# Recognition of TonB by an antibody Fv

The starting design is an antibody Fv, with a heavy chain (HC) and a light chain (LC), set against the energy transducer TonB from Caulobacteraceae.

Target: MKKPGAGELARYYPESAMRRGVPGGATLNCIVAANGSVGGCVVVAESPAGEGFGPAALKLARYFRLNPQLENGQTVDGASVRIPIRFSLGE

Starting design: VH: EVKLVESGGGLGQPGGSLRLSCATSGFTFRKIHMNWARQPPGKALEWLGFIASPAFNSTTEYSASVKGRFTISRDNSQGILYLQMNTLRAEDSATYYCARHYRKTVDYWGQGTSVTVSS VL: DVLMTQTPLSLPVSLGDQASISCRFSQSFLYEDDPAVFEWYLQKSGQSPKLLIYKASNRASGVPDRFSGSGSGTDFTLKISRVEAEDLGVYYCFQSLFFPFTFGGGTKLEIK

Modelled complex:
């Protein structure tokens, strides 16, 4: 199970929010493929609105590897998952 | 005008150490991510590592070729990027470059500093 | 690790020719399409690399319009419509999509 690391979060932080020191995040709804990748993601929430955290979170979806759904001991496509993504600053 | 100037290169011994510096000017260094890369004589460019701005706790990433031997650090008050090179090998002989990582683009490179590790 | 396969390694031309350089990821990224992570550089003899193209298709400041970049997904192309003597040197593509970041192997543009 993998998620974006600190380097990915740093590179995808929305530029204007970064410049103004604004933290935030978004929640995606995605479909988990049999290989654990995610796709078909939509933004279902972002906070604060209008800072670009939704679009940034969508680009970060490519860095996830999640546990796929099992049926009869076999991995299958199609599980829906909500993924919260937080953008924060350490200084 | 964005400027990056590497220094500290020279002759090293196998198993020894060198520290490279990259003096920066013309931008707000503490807000910018940085990279190191190298180029052995007559060979292709090779990315070595990345360091994020202090807003991301200066998190680092390294290529497999240098991980565990090289350490990237930054002095944000003076605008200087460092590469600490330990356990030097002959294959570390190269010109070393620092490069600015602005937004998602590696956009400016320094002039390079040469490192030669005796065989 | 993501490998960048750059072709050709050597590209002999006459001045005024069109030149085309290709760069590909070693593996497919079916849902991957972010031009902001692809750059092209020119390194002239004895010099450091200089940015030519960012975001796969945008010319950097001062780069003549005879240079154009295109592509998406895993396949990217740099074209020079009319090669001039100042264009000679080694061209590199670069990806910063996945750590570790990688360069292509380089293409030496030279007079035949």
């Amino acid at each position: 199970m993998k998620k974006p690391g600190a380097g990915e979060l740093a590179r995808y932080y929305p530029e204007s929010a970064m410049r103004r020191g604004v933290p935030g995040g978004a929640t995606l709804n995605c479909i988990v493929a049999a290989n654990g990748s995610v796709g078909g993601c939509v933004v279902v929430a972002e906070s604060p609105a209008g800072e670009g955290f939704g679009p940034a979170a969508l680009k970060l979806a490519r860095y996830f590897r999640l546990n796929p759904q099992l049926e009869n001991g076999q991995t299958v496509d199609g599980a829906s998952v909500r993924i919260p993504i937080r953008f924060s600053l350490g200084e | 005008e964005v400027k990056l100037v590497e220094s500290g290169g020279g002759l090293g011994q196998p198993g020894g150490s060198l520290r490279l510096s990259c003096a920066t000017s013309g931008f707000t260094f503490r807000k910018i991510h940085m990279n190191w890369a190298r180029q052995p004589p007559g060979k292709a460019l090779e990315w070595l590592g990345f360091i994020a701005s202090p807003a991301f706790n200066s998190t680092t990433e390294y290529s497999a070729s240098v991980k565990g031997r090289f350490t990237i650090s930054r002095d944000n008050s003076q605008g200087i990027l460092y590469l600490q090179m330990n356990t030097l090998r002959a294959e570390d002989s190269a010109t070393y470059y620092c490069a600015r990582h602005y937004r998602k683009t590696v956009d400016y490179w320094g002039q390079g500093t040469s490192v030669t590790v005796s065989s | 690790d993501v490998l960048m396969t750059q072709t050709p390694l050597s590209l002999p031309v006459s001045l005024g020719d069109q030149a085309s350089i290709s760069c590909r990821f070693s593996q497919s990224f079916l849902y991957e399409d972010d031009p902001a992570v692809f750059e092209w550089y020119l390194q002239k003899s004895g010099q450091s690399p200089k940015l030519l193209i960012y975001k796969a298709s945008n010319r950097a400041s001062g780069v003549p319009d005879r240079f154009s970049g295109s592509g998406s997904g895993t396949d990217f192309t740099l074209k020079i419509s009319r090669v001039e003597a100042e264009d000679l040197g080694v061209y590199y593509c670069f990806q910063s999509l996945f750590f570790p970041f990688t360069f292509g192997g380089g293409t030496k543009l030279e007079i035949k």

Numbering runs sequentially along each chain shown, and residues without an HC or LC label belong to TonB. All structures and binding changes here come from a computer model's view of each interface, and none is measured.

The Fv sits across two helical stretches of TonB. On the first, HC Phe50, LC Phe99 and LC Phe101 surround Arg11, while HC Arg103 pairs with Glu15. On the second, LC Leu97 and LC Phe98 rest against Arg62 and Tyr63, and acidic CDR-L1 residues meet Lys59 and Arg62. HC Phe56 lies against Ala10, Tyr13, Met18 and Leu89, and the backbone of HC Ala55 hydrogen-bonds to that of Gly90.

Each design below is made from, and compared with, the best one so far, called the template.

## CDR-H1 and the light chain loops

The first swap, HC H33F, replaces a histidine that only grazes Ala10 and Arg11. By the model, this design is more likely to bind, and it becomes the template. The phenylalanine packs against both residues, and LC Leu97 gains a backbone hydrogen bond to Arg11. A larger, less polar ring probably covers the alanine methyl and the arginine's hydrocarbon stem better.

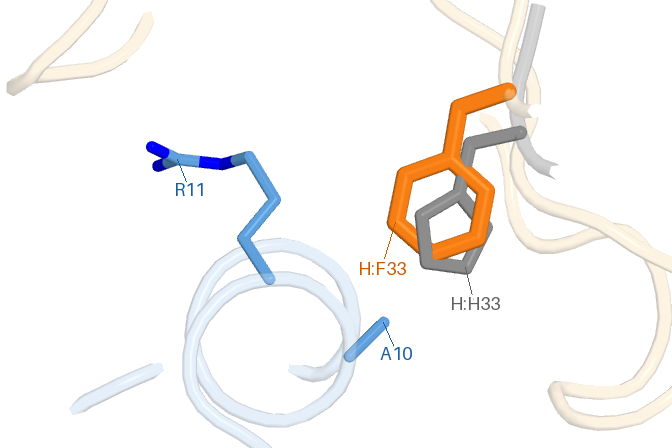
HC H33F beside Ala10 and Arg11, with the old side chain gray, the new one orange and target residues blue. Here and below, any dashes link polar atoms that lie close in one sampled model; the text follows the consensus of the predictions, so the two can differ.

LC F99Y adds a hydroxyl to a ring that lies against Gly7, Glu8 and Arg11. The design ranks far lower. The model cannot settle on a reliable pose, so there are no new contacts to interpret. Possibly the ring fits too closely against the helix to accommodate a polar tip.

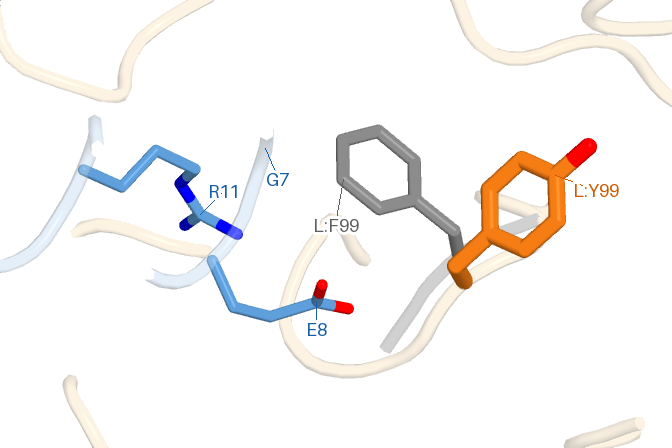
LC F99Y with Gly7, Glu8 and Arg11.

LC Phe29 has no lasting contact with TonB, and LC F29S trades it for a small polar residue. The ranking hardly moves, and the template stays. Serine makes no steady contact either, although elsewhere HC Arg103 comes near the similarly charged Arg19. The ring appears dispensable for recognition.

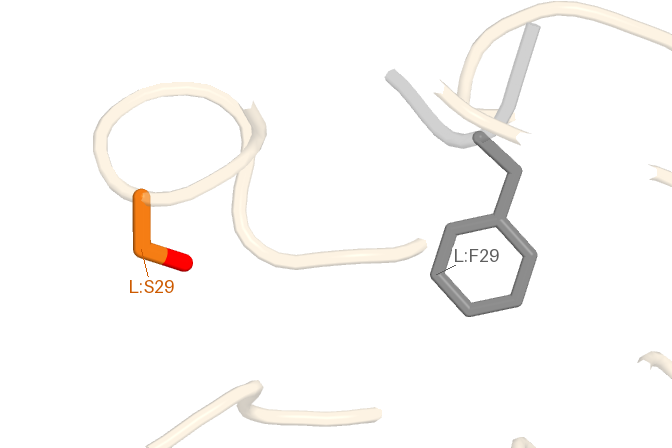
LC F29S, with the old binder laid onto the new pose and no target residue near enough to draw.

LC F101Y puts a hydroxyl on another ring that packs against Arg11. This swap is expected to reduce affinity sharply. The tyrosine has no steady hold on TonB, and HC Phe33 and HC Phe50 both lose Arg11. HC Phe50 shifts to Gly7, while HC Lys104 leaves Tyr12 and presses against Arg11, positive charge beside positive charge. One added oxygen seems to unsettle the whole aromatic pocket.

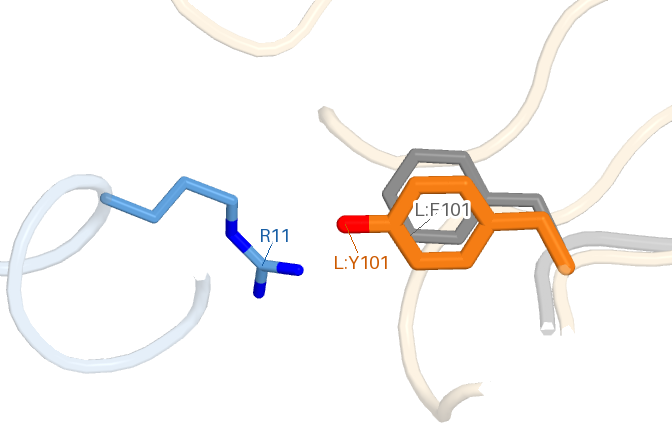
LC F101Y with Arg11.

## The CDR-L1 and CDR-L3 surface

LC V37E introduces an acid where valine just brushes Tyr12. The design ranks higher and is the new template. Glutamate touches Tyr12 just as lightly, so the contacts do not explain the gain. A negative charge may suit a neighborhood rich in arginine and lysine, but no new salt bridge appears.

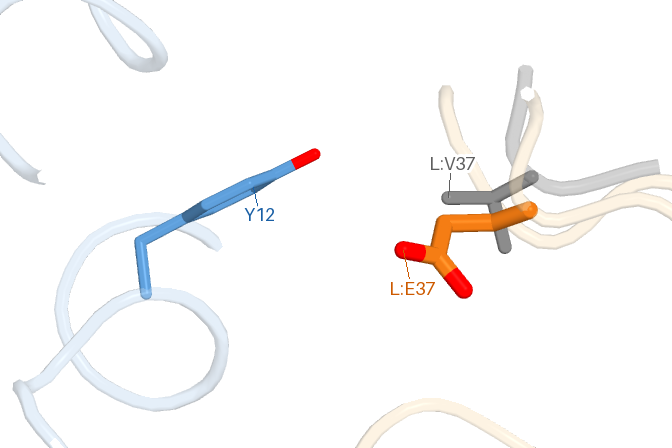
LC V37E with Tyr12.

LC L97Y enlarges a residue that packs against Arg62 and hydrogen-bonds through its backbone to Arg11 and Tyr63. The model finds this design less likely to bind. Tyrosine keeps the Arg62 and Tyr63 contacts but loses the bond to Arg11. Its bulk may shift the loop without adding a useful contact.

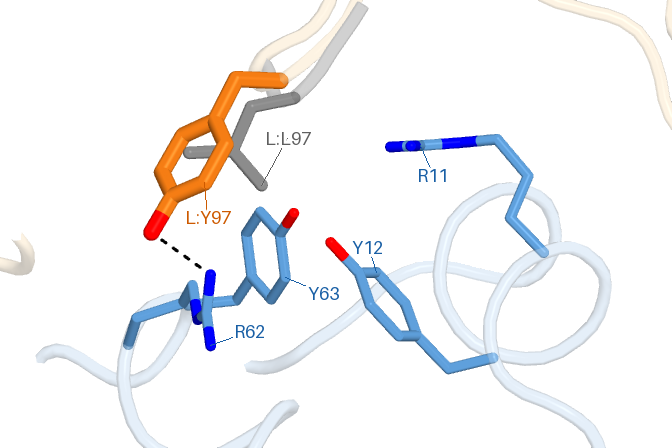
LC L97Y among Arg11, Tyr12, Arg62 and Tyr63.

LC F99E exchanges the ring over Gly7, Glu8 and Arg11 for a carboxylate. Predicted affinity falls steeply. The glutamate touches Gly5 and Glu8 and hydrogen-bonds to the backbone of Gly7 and Glu8, but it sits close to Glu8's negative charge and abandons Arg11. HC Phe33 and HC Phe50 lose Arg11 too, and the salt bridge from HC Arg103 to Glu15 breaks. New polar contacts elsewhere, including one from HC Arg30 to Glu91, apparently cannot compensate. Together with the tyrosine result, this suggests that the site prefers a wholly nonpolar ring.

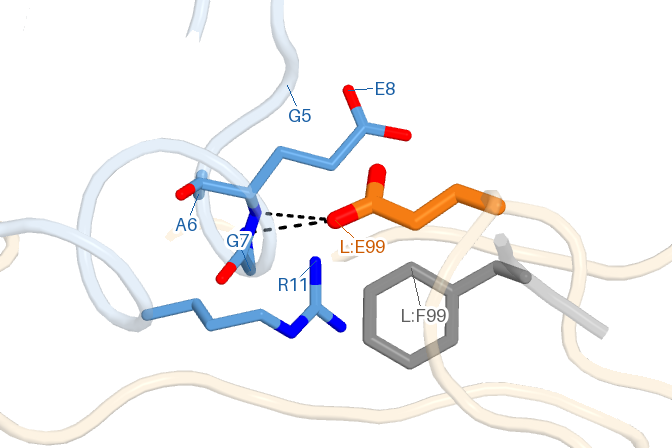
LC F99E with Gly5, Ala6, Gly7, Glu8 and Arg11.

## The heavy chain loops and the Tyr12 edge

HC T59R puts a long, charged side chain in place of a threonine resting on Ala6. By the model, binding becomes much less likely, and no dependable pose emerges. Arginine may simply be too large for this spot near the start of the helix.

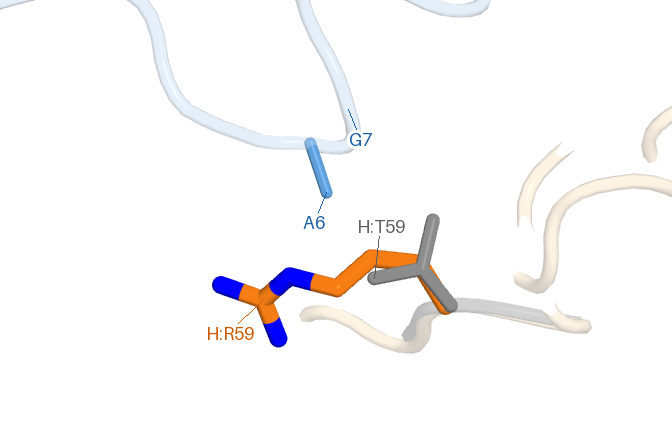
HC T59R with Ala6 and Gly7, the variant laid onto the earlier design's pose.

HC K31Y replaces a lysine that makes no regular contact with TonB. The design ranks about level with the template and is not adopted. Tyrosine finds no steady partner either, which suggests that the position lies outside the working interface.

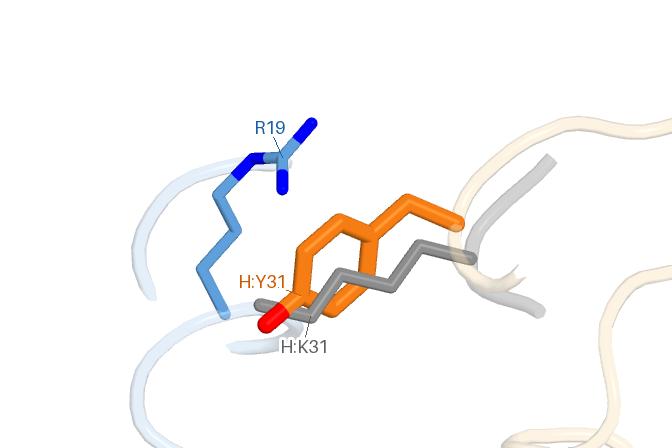
HC K31Y with Arg19.

LC E37F replaces the glutamate that skims Tyr12 with an aromatic ring. The swap is expected to reduce affinity. Phenylalanine does pack against Arg11 and Tyr12, but HC Lys104 loses its contact with Tyr12, and HC Glu61 comes close to the likewise negative Glu8. The ring may displace a useful neighbor, and it gives up the acid that outranked valine. More contact at one position need not improve the whole interface.

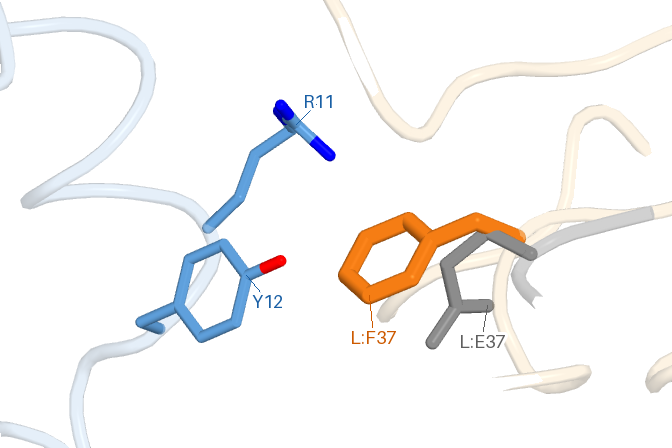
LC E37F with Arg11 and Tyr12.

HC H101E places an acid where histidine makes only glancing contact with Arg11. This swap is expected to enhance affinity, and the design takes over as the template. Glutamate forms a salt bridge with Arg11, and HC Lys104 gains hydrogen bonds to the same residue. A countercharge for an arginine enclosed by rings probably outweighs the accompanying costs: HC Glu61 approaches Glu8, and LC Leu97 loses its bond to Arg11. That bond alone is therefore a poor guide to ranking.

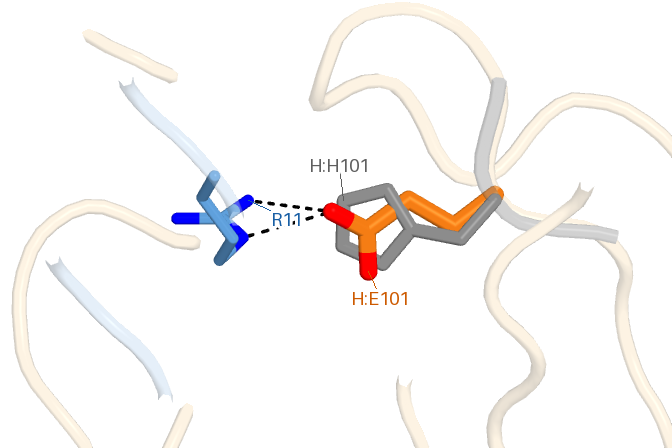
HC H101E with Arg11.

## The rim and the Arg11 pocket

LC D34E lengthens by one carbon an acid that forms a salt bridge with Arg62. Predicted affinity is essentially unchanged, and aspartate stays. The glutamate has no steady contact with TonB, so this bridge seems to contribute little, as is common for ion pairs exposed to water.

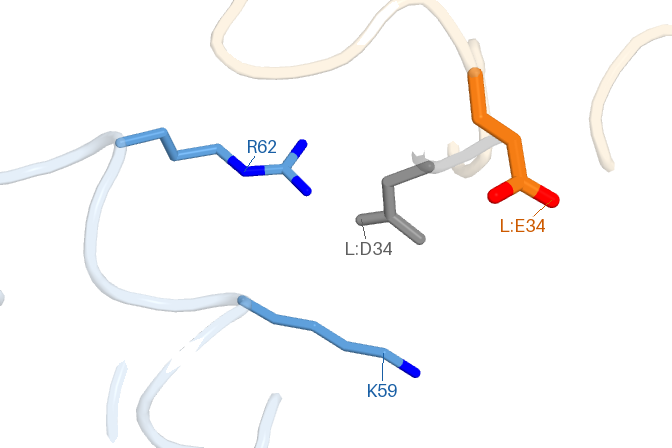
LC D34E with Lys59 and Arg62.

HC Y102K alters a CDR-H3 tyrosine with no consistent target contact. By the model, the design is about as likely to bind as the template, which is retained. Lysine also stays clear of TonB. Although both its neighbors in the loop form salt bridges, this side chain probably points away.

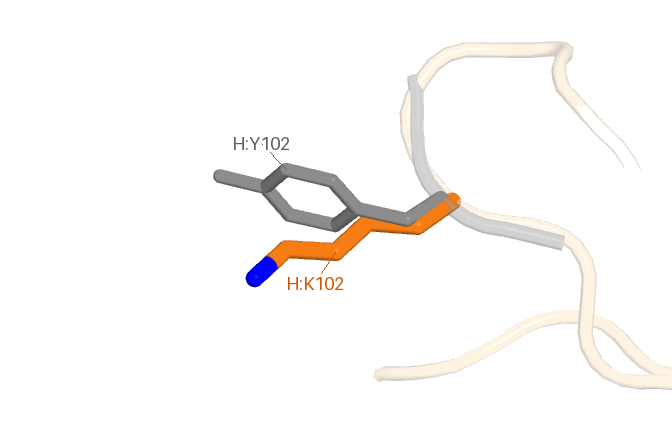
HC Y102K, with no target residue near enough to draw.

LC S96T adds a methyl group to a serine whose backbone hydrogen-bonds to Arg11. The ranking holds steady, and serine is kept. Threonine preserves that bond and adds a side-chain hydrogen bond to Arg11. The extra bond may only replace one that the hydroxyl would otherwise make with water.

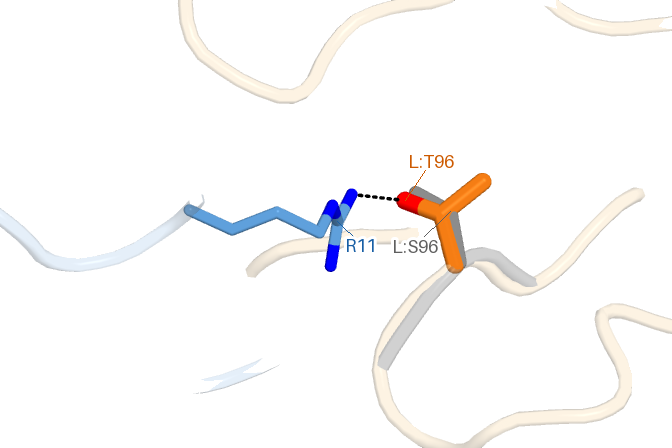
LC S96T with Arg11.

HC F33H restores the original histidine in place of the ring packed against Ala10 and Arg11. The two designs rank about equally, so the template keeps phenylalanine. Histidine again only grazes those residues, and HC Lys104 loses its hydrogen bond to the Arg11 backbone. Phenylalanine's earlier advantage thus seems to depend on context, perhaps fading once HC Glu101 holds Arg11.

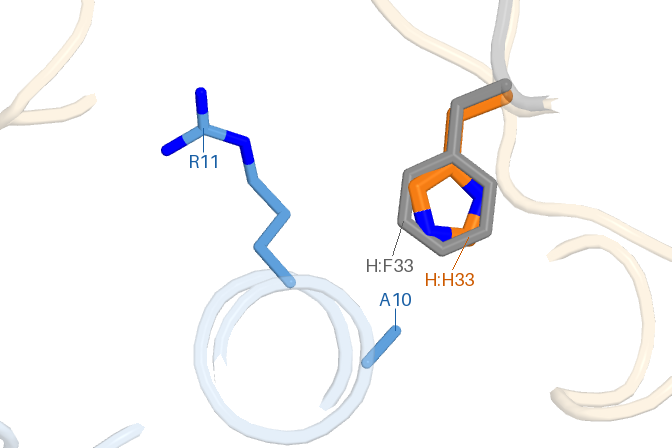
HC F33H with Ala10 and Arg11.

HC K31Y is tried on the current template, where the lysine still lacks a steady partner. No appreciable change in affinity is expected, and lysine remains. Tyrosine again makes no lasting contact, consistent with a position away from the binding surface.

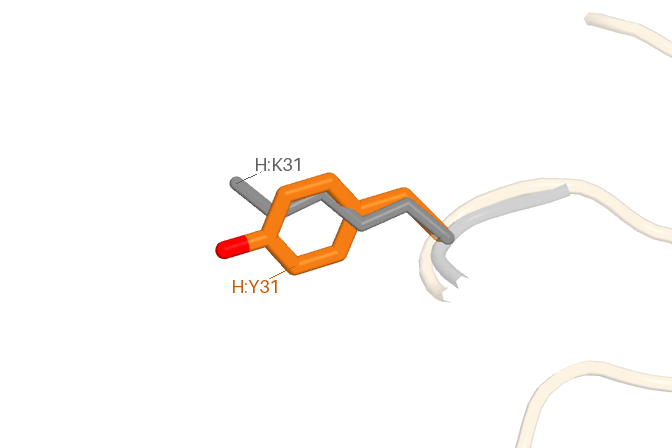
HC K31Y, with no target residue close enough to be shown.

## What the TonB surface asks of a binder

The best design carries HC H33F, LC V37E and HC H101E. It ranks far higher than the start, and the model is confident of its interface.

Final design: VH: EVKLVESGGGLGQPGGSLRLSCATSGFTFRKIFMNWARQPPGKALEWLGFIASPAFNSTTEYSASVKGRFTISRDNSQGILYLQMNTLRAEDSATYYCAREYRKTVDYWGQGTSVTVSS VL: DVLMTQTPLSLPVSLGDQASISCRFSQSFLYEDDPAEFEWYLQKSGQSPKLLIYKASNRASGVPDRFSGSGSGTDFTLKISRVEAEDLGVYYCFQSLFFPFTFGGGTKLEIK

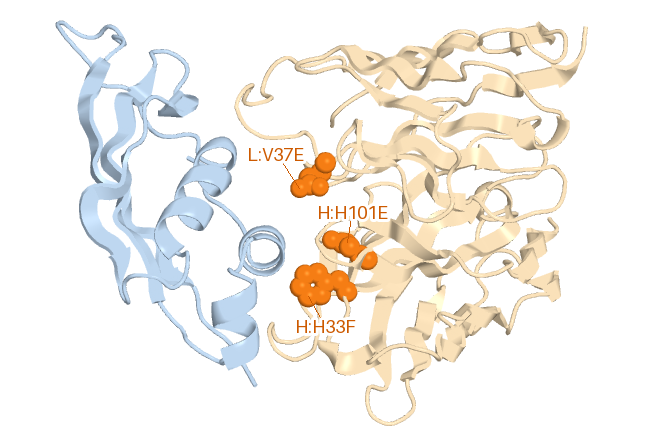
The whole final complex, with TonB pale blue, the binder pale orange and the side chains that differ from the start as orange spheres.

The predictions favor a binder organized around Arg11, with nonpolar rings to enclose it and an acid at HC 101 to meet its charge. LC 99 and LC 101 are best left as phenylalanine, joined by HC Phe50. Phenylalanine also suits HC 33, though histidine does about as well in the improved background. The model prefers glutamate to valine or phenylalanine at LC 37, leucine to tyrosine at LC 97, and compact threonine to arginine at HC 59.

Around this center, the modelled interface keeps HC Phe56 on its largely hydrophobic patch, HC Arg103 on Glu15, HC Lys104 on Arg11 and Tyr12, and LC Tyr31 and LC Phe98 on the helix bearing Arg62. None of these is tested by a swap. The changes tried at HC 31, HC 102, LC 29, LC 34 and LC 96 make little predicted difference. The model argues most strongly against hydroxyls on the rings at LC 99 and LC 101, an acid facing Glu8 from LC 99, and a long, charged side chain beside Ala6.